# Fitting an antibody to a charged, helical site on a DUF2017 domain-containing protein

How can a binder cover nonpolar helix surfaces while also accommodating the charged groups beside them? This site on a DUF2017 domain-containing protein from Actinomycetaceae mixes leucine, valine and alanine with many acidic residues and a few arginines. Burying nonpolar side chains is generally favorable, whereas burying a charge is costly unless a partner replaces the water it loses.

The binder is an antibody Fv, numbered sequentially along its heavy and light chains. All structures and outcomes here are computed predictions, and none has been checked by experiment.

Target sequence: MRCFLPLVASELCGDLPVRELVTPSTGATSAEEREWFEYEAAVAASLISLELVRDLEEPTQRRIVVALEGDPVWENVEAILVDGLEAEPLVRRACAARTQEEADEVVEELLDALLEWFDVSERVQLCQALNSHN

Starting design: VH: EVQLVQSGAEVKKPGASVKVSCKASGYTFTSSGIHWVRQAPGQGLEWIGGIYPRRGNTIYRRKFQGRVTMTADTSTSTVYMELSSLRSEDTAVYYCARILNPPLDYWGQGTLVTVSS VL: DVQVTQSPSSLSASVGDRVTITCRSSQSSALSKYYQTISWYLHKPGKAPQLLIYETSKRASGVPDRFSGSGSGTDFTLTISSLQPEDFATYYCMQRYLFFYTFGQGTKVEIK

Structure prediction before any mutation:
């Protein structure tokens, strides 16, 4: 079963962190429903990544999620999902939110922002590009 | 060893302000947030808000918005929580803590704030 | 807008009993059912709260293995497999949603 691990940009450069995986809902009755449950899990993981960006005060204001099967090691990662540049202002605004209402408003906009898919072979380049000015 | 050491007990009149300090040691002060939680007599724990010292970003529970101000001094590794326009129902023990994911759970010893005429 | 409700509000138990405390969060977002993280705290009068469980099921350092946490979605439990004299206290769950934290109202565990 494909699961999703939320990250922040600095964590692309080392071993995967020990963190709870986001697992899709079970009981899908079709391939379309399974894909929908995986999508929901990926979006949930992206919101956890948003929380981590604020908690860790990460300089890079972009959500990061990895899709994997099995143990959470880079060998089992199937894809790296990263906010596009256009999402950065929204992430920055969410991390500066002072009330629940402000945060919820920005998250509604972020729910429509698709994360860009990258192959695992691009990990080192992503690590360097996303952390180059930190 | 991580430690959070708070300032001593305070007695205040209604309408005054109180400023409680929380000095952190044993970790990199700017690597995580410090949050504030209170417990009034006979009540449960209530989250007030938090501060992220690296950039000074704050977040407050709606109930306290406009009355609470949190600041951080990175040169002394100290956060402050100021609560203004005090009322008798603000009488409580106030705690600072690192309450986050990933959790390192370290709490200050608590500061009793008493608001009475 | 997230609310967290513990059950029971209090209980009486004897040393050696198995104790289960539940925590239910309200649903304020369609996504909250997939990733909510619950922490559990022990609190005694005159002492700071003590973290017992984080990330739903992980024991904090130095916490005895008689404490366990479980749950998913909106329903979570703390279990004490064999209550000890030092375990008589008030227990709180705490939920984080986005950047905001909410404590349950507490469960007081008293000696029978």

At the start, heavy CDR-H2 lies against target Arg54, Asp55 and Glu57. Light CDR-L1 covers the target helix around Ala44 and Leu47, while CDR-L3 reaches from target Glu51 across to Ala94 and Val107. Each variant is made from the best design so far and compared with it, and its changes carry forward only if it ranks higher.

## Heavy T58E

What happens when heavy Thr58 becomes glutamate? The variant ranks higher than the start, and T58E is kept. This CDR-H2 residue retains its backbone hydrogen bond to target Arg54, and the longer, acidic side chain adds a salt bridge to target Arg98. Heavy Tyr60 also gains a backbone-to-backbone hydrogen bond with that arginine. Securing this target loop plausibly outweighs a new approach between like charges, heavy Arg55 and target Arg92.

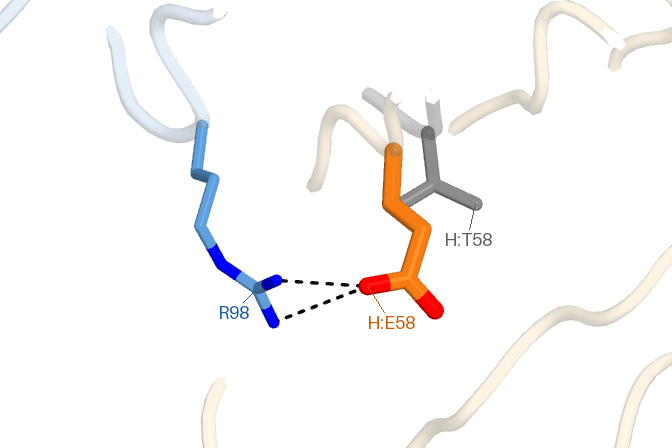
Heavy T58E beside target Arg98, with the old side chain gray, the new one orange and the target blue. The close-ups each come from a single predicted structure, whose polar contacts are dashed; the description keeps to bonds found in a majority of the models.

## Heavy S31D

Does aspartate suit the place of heavy Ser31 in CDR-H1? Predicted binding is about the same, so serine stays. Both residues only graze target Asp55 and Leu56, probably too lightly for the added charge to matter.

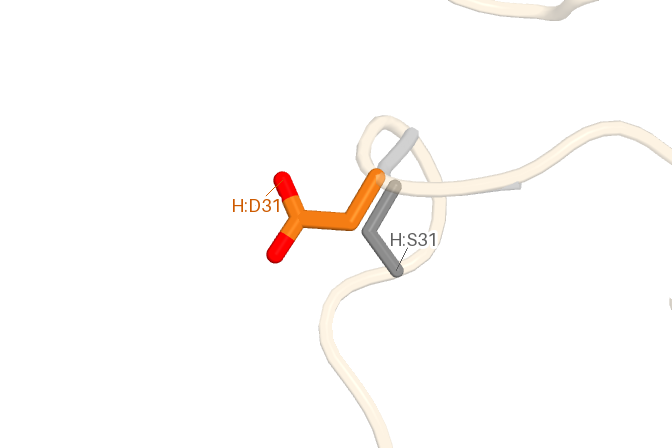
Heavy S31D, with no target residue near enough to be drawn.

## Heavy Y52R

How does arginine fare in place of heavy Tyr52? It ranks lower. The tyrosine rests against target Arg54, Asp55 and Glu57. Arginine adds a salt bridge to Glu57 and a hydrogen bond to the Asp55 backbone, but gives up the packing on target Arg54. Heavy Arg54 also loses its backbone hydrogen bond to target Glu57. The new charge pair apparently does not repay these losses.

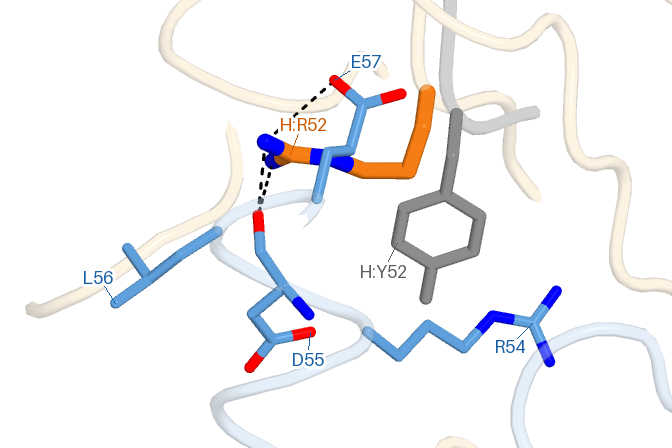
Heavy Y52R among target Arg54, Asp55, Leu56 and Glu57.

## Heavy Y52R and light R96K

What if heavy Y52R comes with lysine at light Arg96? The pair is predicted to impair binding. Heavy Arg52 now pairs with target Asp55 but sits near the positive charge of target Arg54. In CDR-L3, light Arg96 bridges both target Glu51 and Asp55, whereas lysine reaches only Asp55. Either change could contribute.

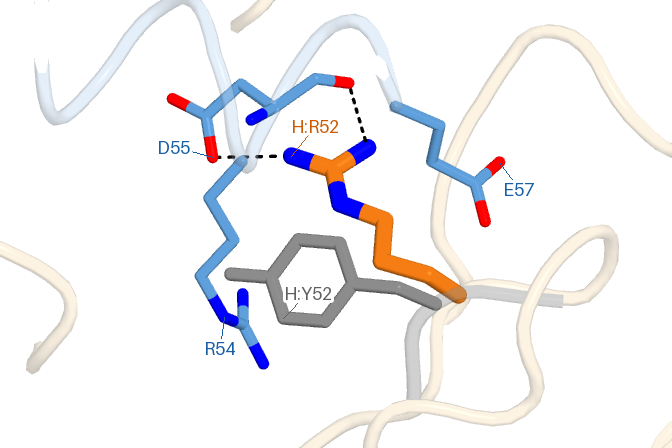
Heavy Y52R in the paired variant, with target Arg54, Asp55 and Glu57.

## Light Y97I

What follows from exchanging light Tyr97 for isoleucine? Predicted binding is stronger, and Y97I carries forward. The tyrosine merely brushes target Glu51, Gln100 and Asp104, and isoleucine brushes only Glu51. Nearby, light Phe100 gains packing on target Ala103 and light Tyr34 on target Val43, while light Leu31 moves from target Glu40 and Val43 to Val107. The benefit may therefore be indirect, with the smaller residue letting the light loops settle differently.

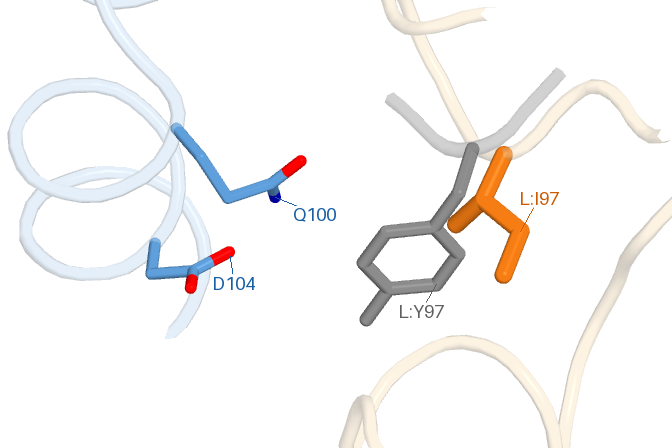
Light Y97I near target Gln100 and Asp104.

## Light Y34H and F99Y

How do histidine at light Tyr34 and tyrosine at light Phe99 work together? The variant ranks lower. Light position 34 trades contact with target Val43 for Leu47 and Leu111. Light Tyr99 hydrogen-bonds to the backbone of target Leu50, but loses the packing that phenylalanine has on that residue. Both changes bring more polar rings to partly nonpolar surfaces, a possible cost that cannot be divided between them.

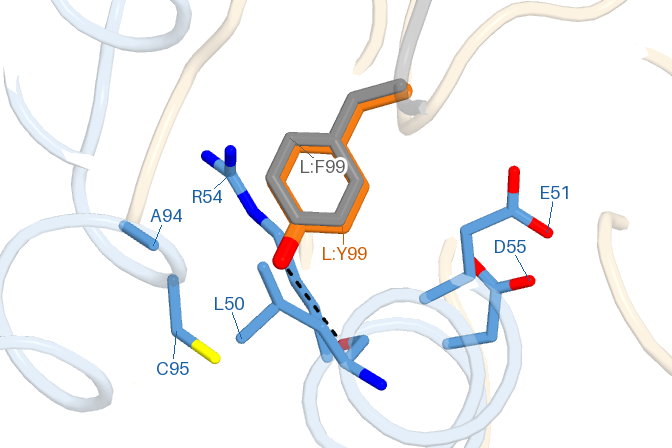
Light F99Y with target Leu50, Glu51, Arg54, Asp55, Ala94 and Cys95.

## Light Q36K and T37S

What do lysine at light Gln36 and serine at light Thr37 do? Together they are predicted to improve binding, and both join the best design so far. Neither original CDR-L1 residue holds a lasting contact with the target. Light Lys36 now hydrogen-bonds to Ser25 in a target loop, while light Ser37 remains out of contact. Heavy Gln65 and Ile99 also gain packing on target Thr99 and Asp55, respectively. The lysine's reach is a reasonable explanation, although the serine could help by shaping the loop.

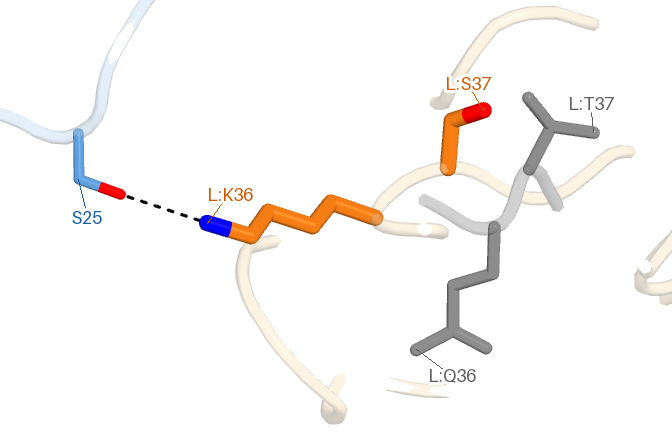
Light Q36K and T37S near target Ser25, with the old binder laid onto the new pose.

## Heavy N57V

Can valine stand in for heavy Asn57? Predicted binding is much weaker. Asparagine lightly touches target Arg54, Cys95 and Ala96, and valine packs against Ala96. Elsewhere, hydrogen bonds from heavy Glu58 to target Arg54 and from light Lys36 to target Ser25 disappear, as does light Leu98 packing on target Leu50. The local contacts do not explain so large a drop. Asparagine tolerates backbone turns that branched valine resists, so loop shape may be involved.

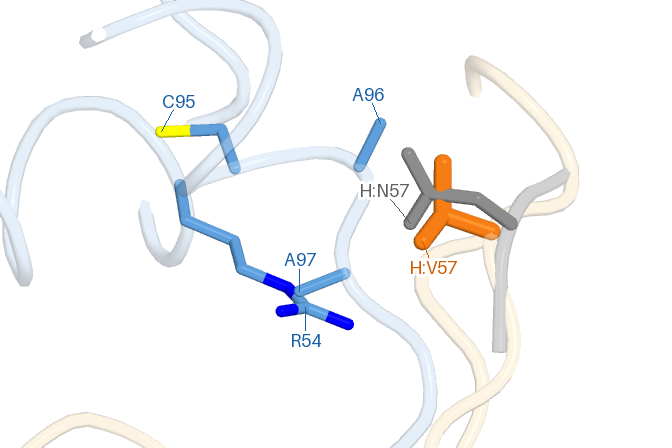
Heavy N57V beside target Arg54, Cys95, Ala96 and Ala97.

## Heavy R55Y

What is the effect of tyrosine at heavy Arg55? The ranking hardly moves, and arginine remains. Tyrosine exchanges a hydrogen bond to the backbone of target Glu58 for packing on target Glu57. Both residues bond to Glu57 through their own backbone, which may explain the tolerance.

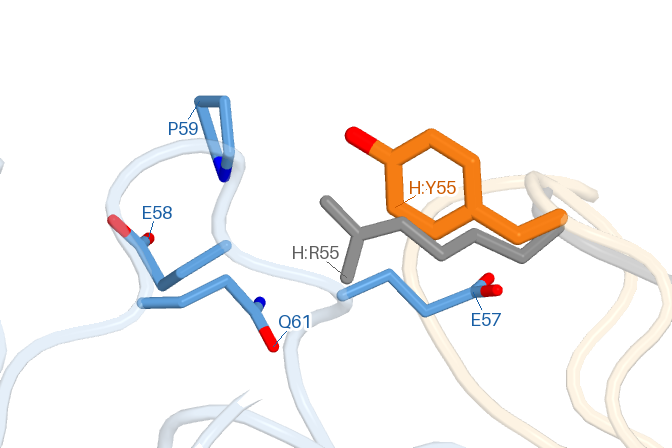
Heavy R55Y with target Glu57, Glu58, Pro59 and Gln61.

## Heavy S32D and light Y34H

Where does aspartate at heavy Ser32, combined with light Y34H, leave the design? It ranks far lower. Histidine keeps the tyrosine's contacts with target Val43, Ala44 and Leu47, while aspartate loses the serine's faint contact with target Asp55 and Glu57. The links from light Lys36 to target Ser25 and from light Arg96 to target Glu51, a hydrogen bond and a salt bridge, also go. Repulsion between acids and a more polar ring on a nonpolar patch are both possible causes.

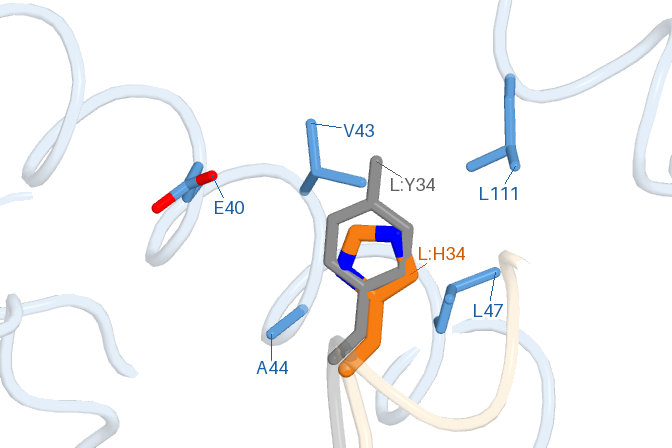
Light Y34H against target Glu40, Val43, Ala44, Leu47 and Leu111.

## Heavy Y52W and light Y34V

What about tryptophan at heavy Tyr52 with valine at light Tyr34? These changes are predicted to impair binding greatly. Tryptophan preserves the packing on target Arg54, Asp55 and Glu57 and adds a hydrogen bond to Asp55. Valine touches target Ala44 but no longer reaches Val43 or Leu47, and light Lys36 loses its bond to target Ser25. The contacts cast more suspicion on valine, without clearing tryptophan.

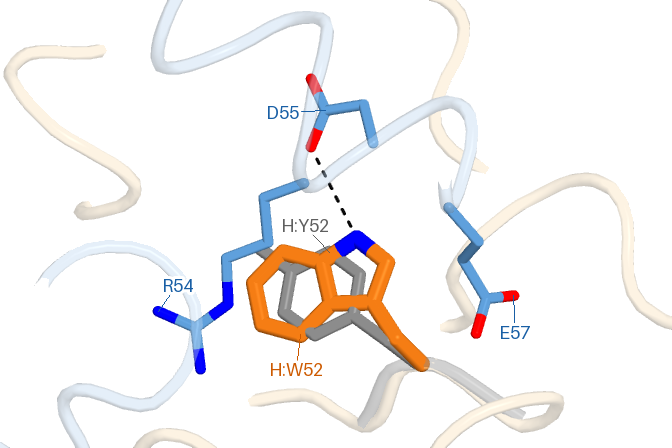
Heavy Y52W among target Arg54, Asp55 and Glu57.

## Light Y34I

How does isoleucine alone perform at light Tyr34? This variant ranks far lower. Like valine, it keeps target Ala44 and loses Val43 and Leu47, and the bond from light Lys36 to target Ser25 is again absent. New hydrogen bonds from heavy Tyr52 and Asn101 to target Asp55 do not compensate. Nonpolar character seems insufficient here without the span of the tyrosine ring.

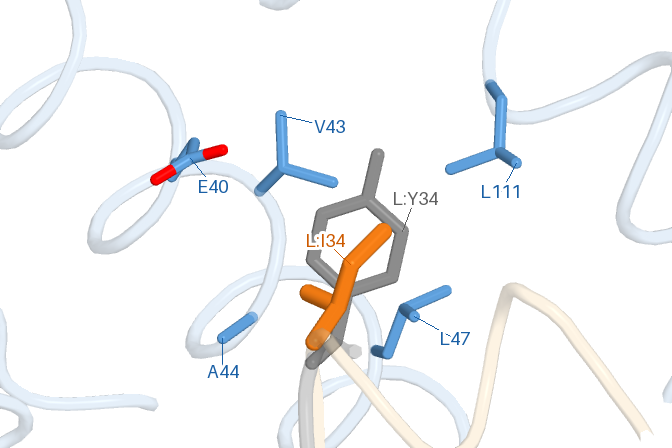
Light Y34I against target Glu40, Val43, Ala44, Leu47 and Leu111.

## Heavy Y52V and light E55H

What results from valine at heavy Tyr52 and histidine at light Glu55? Predicted binding is far weaker. In CDR-L2, histidine stays against target Glu20 and removes a pairing of like charges, which should be favorable in principle. Valine retains target Arg54 and Glu57 but loses Asp55. The missing ring is the likelier cause, though the two effects are not separated.

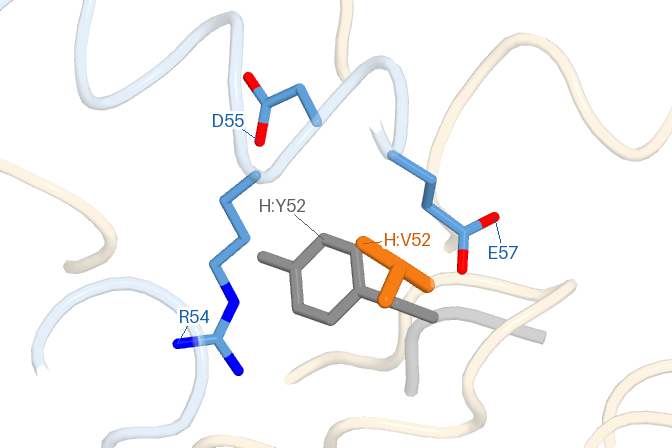
Heavy Y52V with target Arg54, Asp55 and Glu57.

## Heavy S31N and light K36S

How does the design respond to asparagine at heavy Ser31 and serine at light Lys36? It ranks lower. Heavy position 31 still only skims target Asp55 and Leu56, while the short light Ser36 loses the hydrogen bond to target Ser25. Since heavy S31D makes little difference in an earlier variant, losing the lysine probably matters more.

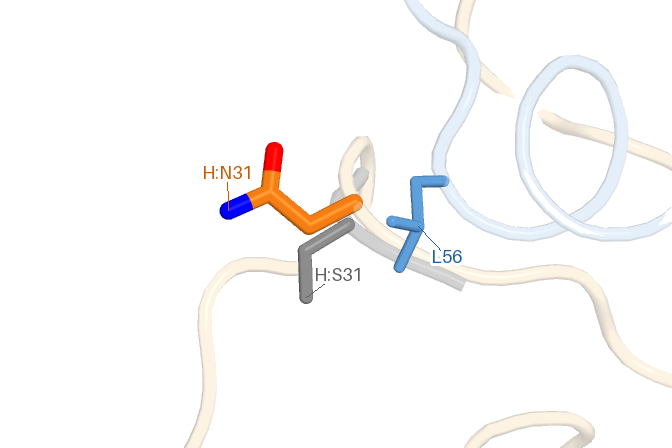
Heavy S31N near target Leu56.

## Heavy I59Q and light F99D

What happens with glutamine at heavy Ile59 and aspartate at light Phe99? The pair is predicted to impair binding severely, and the antibody shifts on the target. Glutamine trades packing on target Arg54 and Arg98 for a hydrogen bond to the backbone of target Ala97. Aspartate forms a salt bridge with target Arg54 but abandons Leu50, Glu51 and Ala94. Heavy Tyr60 also loses its backbone bond to target Arg98. The new polar contacts appear to be poor substitutes for broad packing.

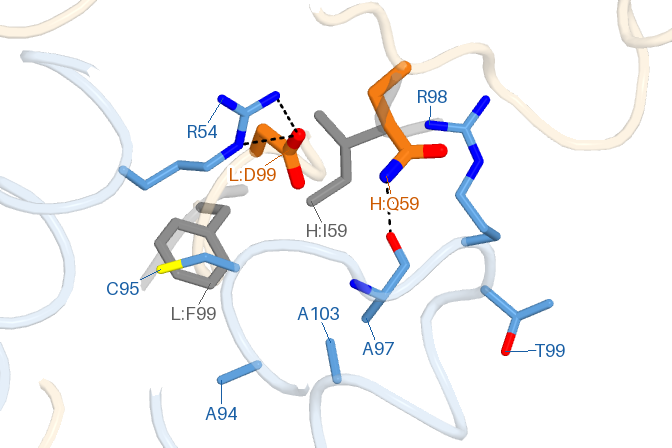
Light F99D and heavy I59Q with target Arg54, Ala94, Ala97, Arg98 and their neighbors.

## Heavy T30I

Does isoleucine at heavy Thr30 make a difference? Predicted binding is essentially unchanged, so threonine stays. Either residue makes only glancing contact with target Glu57. Heavy Glu58 loses its bond to target Arg54 and light Leu98 its packing on target Leu50, suggesting that neither contact is decisive.

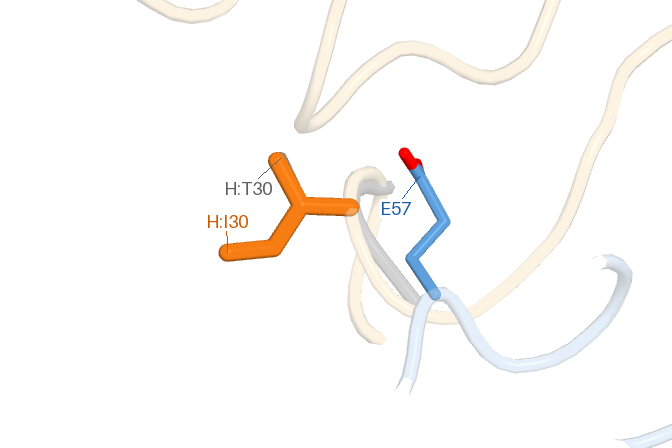
Heavy T30I beside target Glu57.

## The design with heavy T58E and light Q36K, T37S and Y97I

The best design overall carries these four changes and ranks far higher than the start, with a confidently predicted interface.

Final design: VH: EVQLVQSGAEVKKPGASVKVSCKASGYTFTSSGIHWVRQAPGQGLEWIGGIYPRRGNEIYRRKFQGRVTMTADTSTSTVYMELSSLRSEDTAVYYCARILNPPLDYWGQGTLVTVSS VL: DVQVTQSPSSLSASVGDRVTITCRSSQSSALSKYYKSISWYLHKPGKAPQLLIYETSKRASGVPDRFSGSGSGTDFTLTISSLQPEDFATYYCMQRILFFYTFGQGTKVEIK

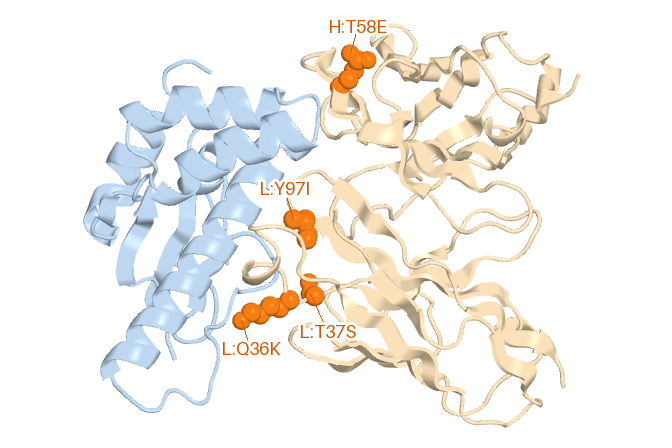
The whole final complex, with the target pale blue, the binder pale orange and the side chains that differ from the start as orange spheres.

## What this target wants from a binder

The predictions favor broad rings at three places: heavy Tyr52 across target Arg54, Asp55 and Glu57; light Tyr34 across target Val43, Ala44 and Leu47; and light Phe99 between target Leu50 and Ala94. Heavy Ile59 adds nonpolar packing, though it and light Phe99 are varied only in paired changes.

Around these, the predictions favor charged side chains that reach specific partners: heavy Glu58 to target Arg98, light Arg96 to target Glu51 and Asp55, and light Lys36, introduced with Ser37, to target Ser25. They also prefer isoleucine at light 97 and asparagine at heavy 57, despite little direct contact. Heavy positions 30, 31 and 55 tolerate the single changes tried.

They disfavor shrinking the rings, placing valine at heavy 57, and giving up packing for an extra salt bridge or hydrogen bond. On this charged surface, a new polar contact appears most useful when the existing packing largely survives.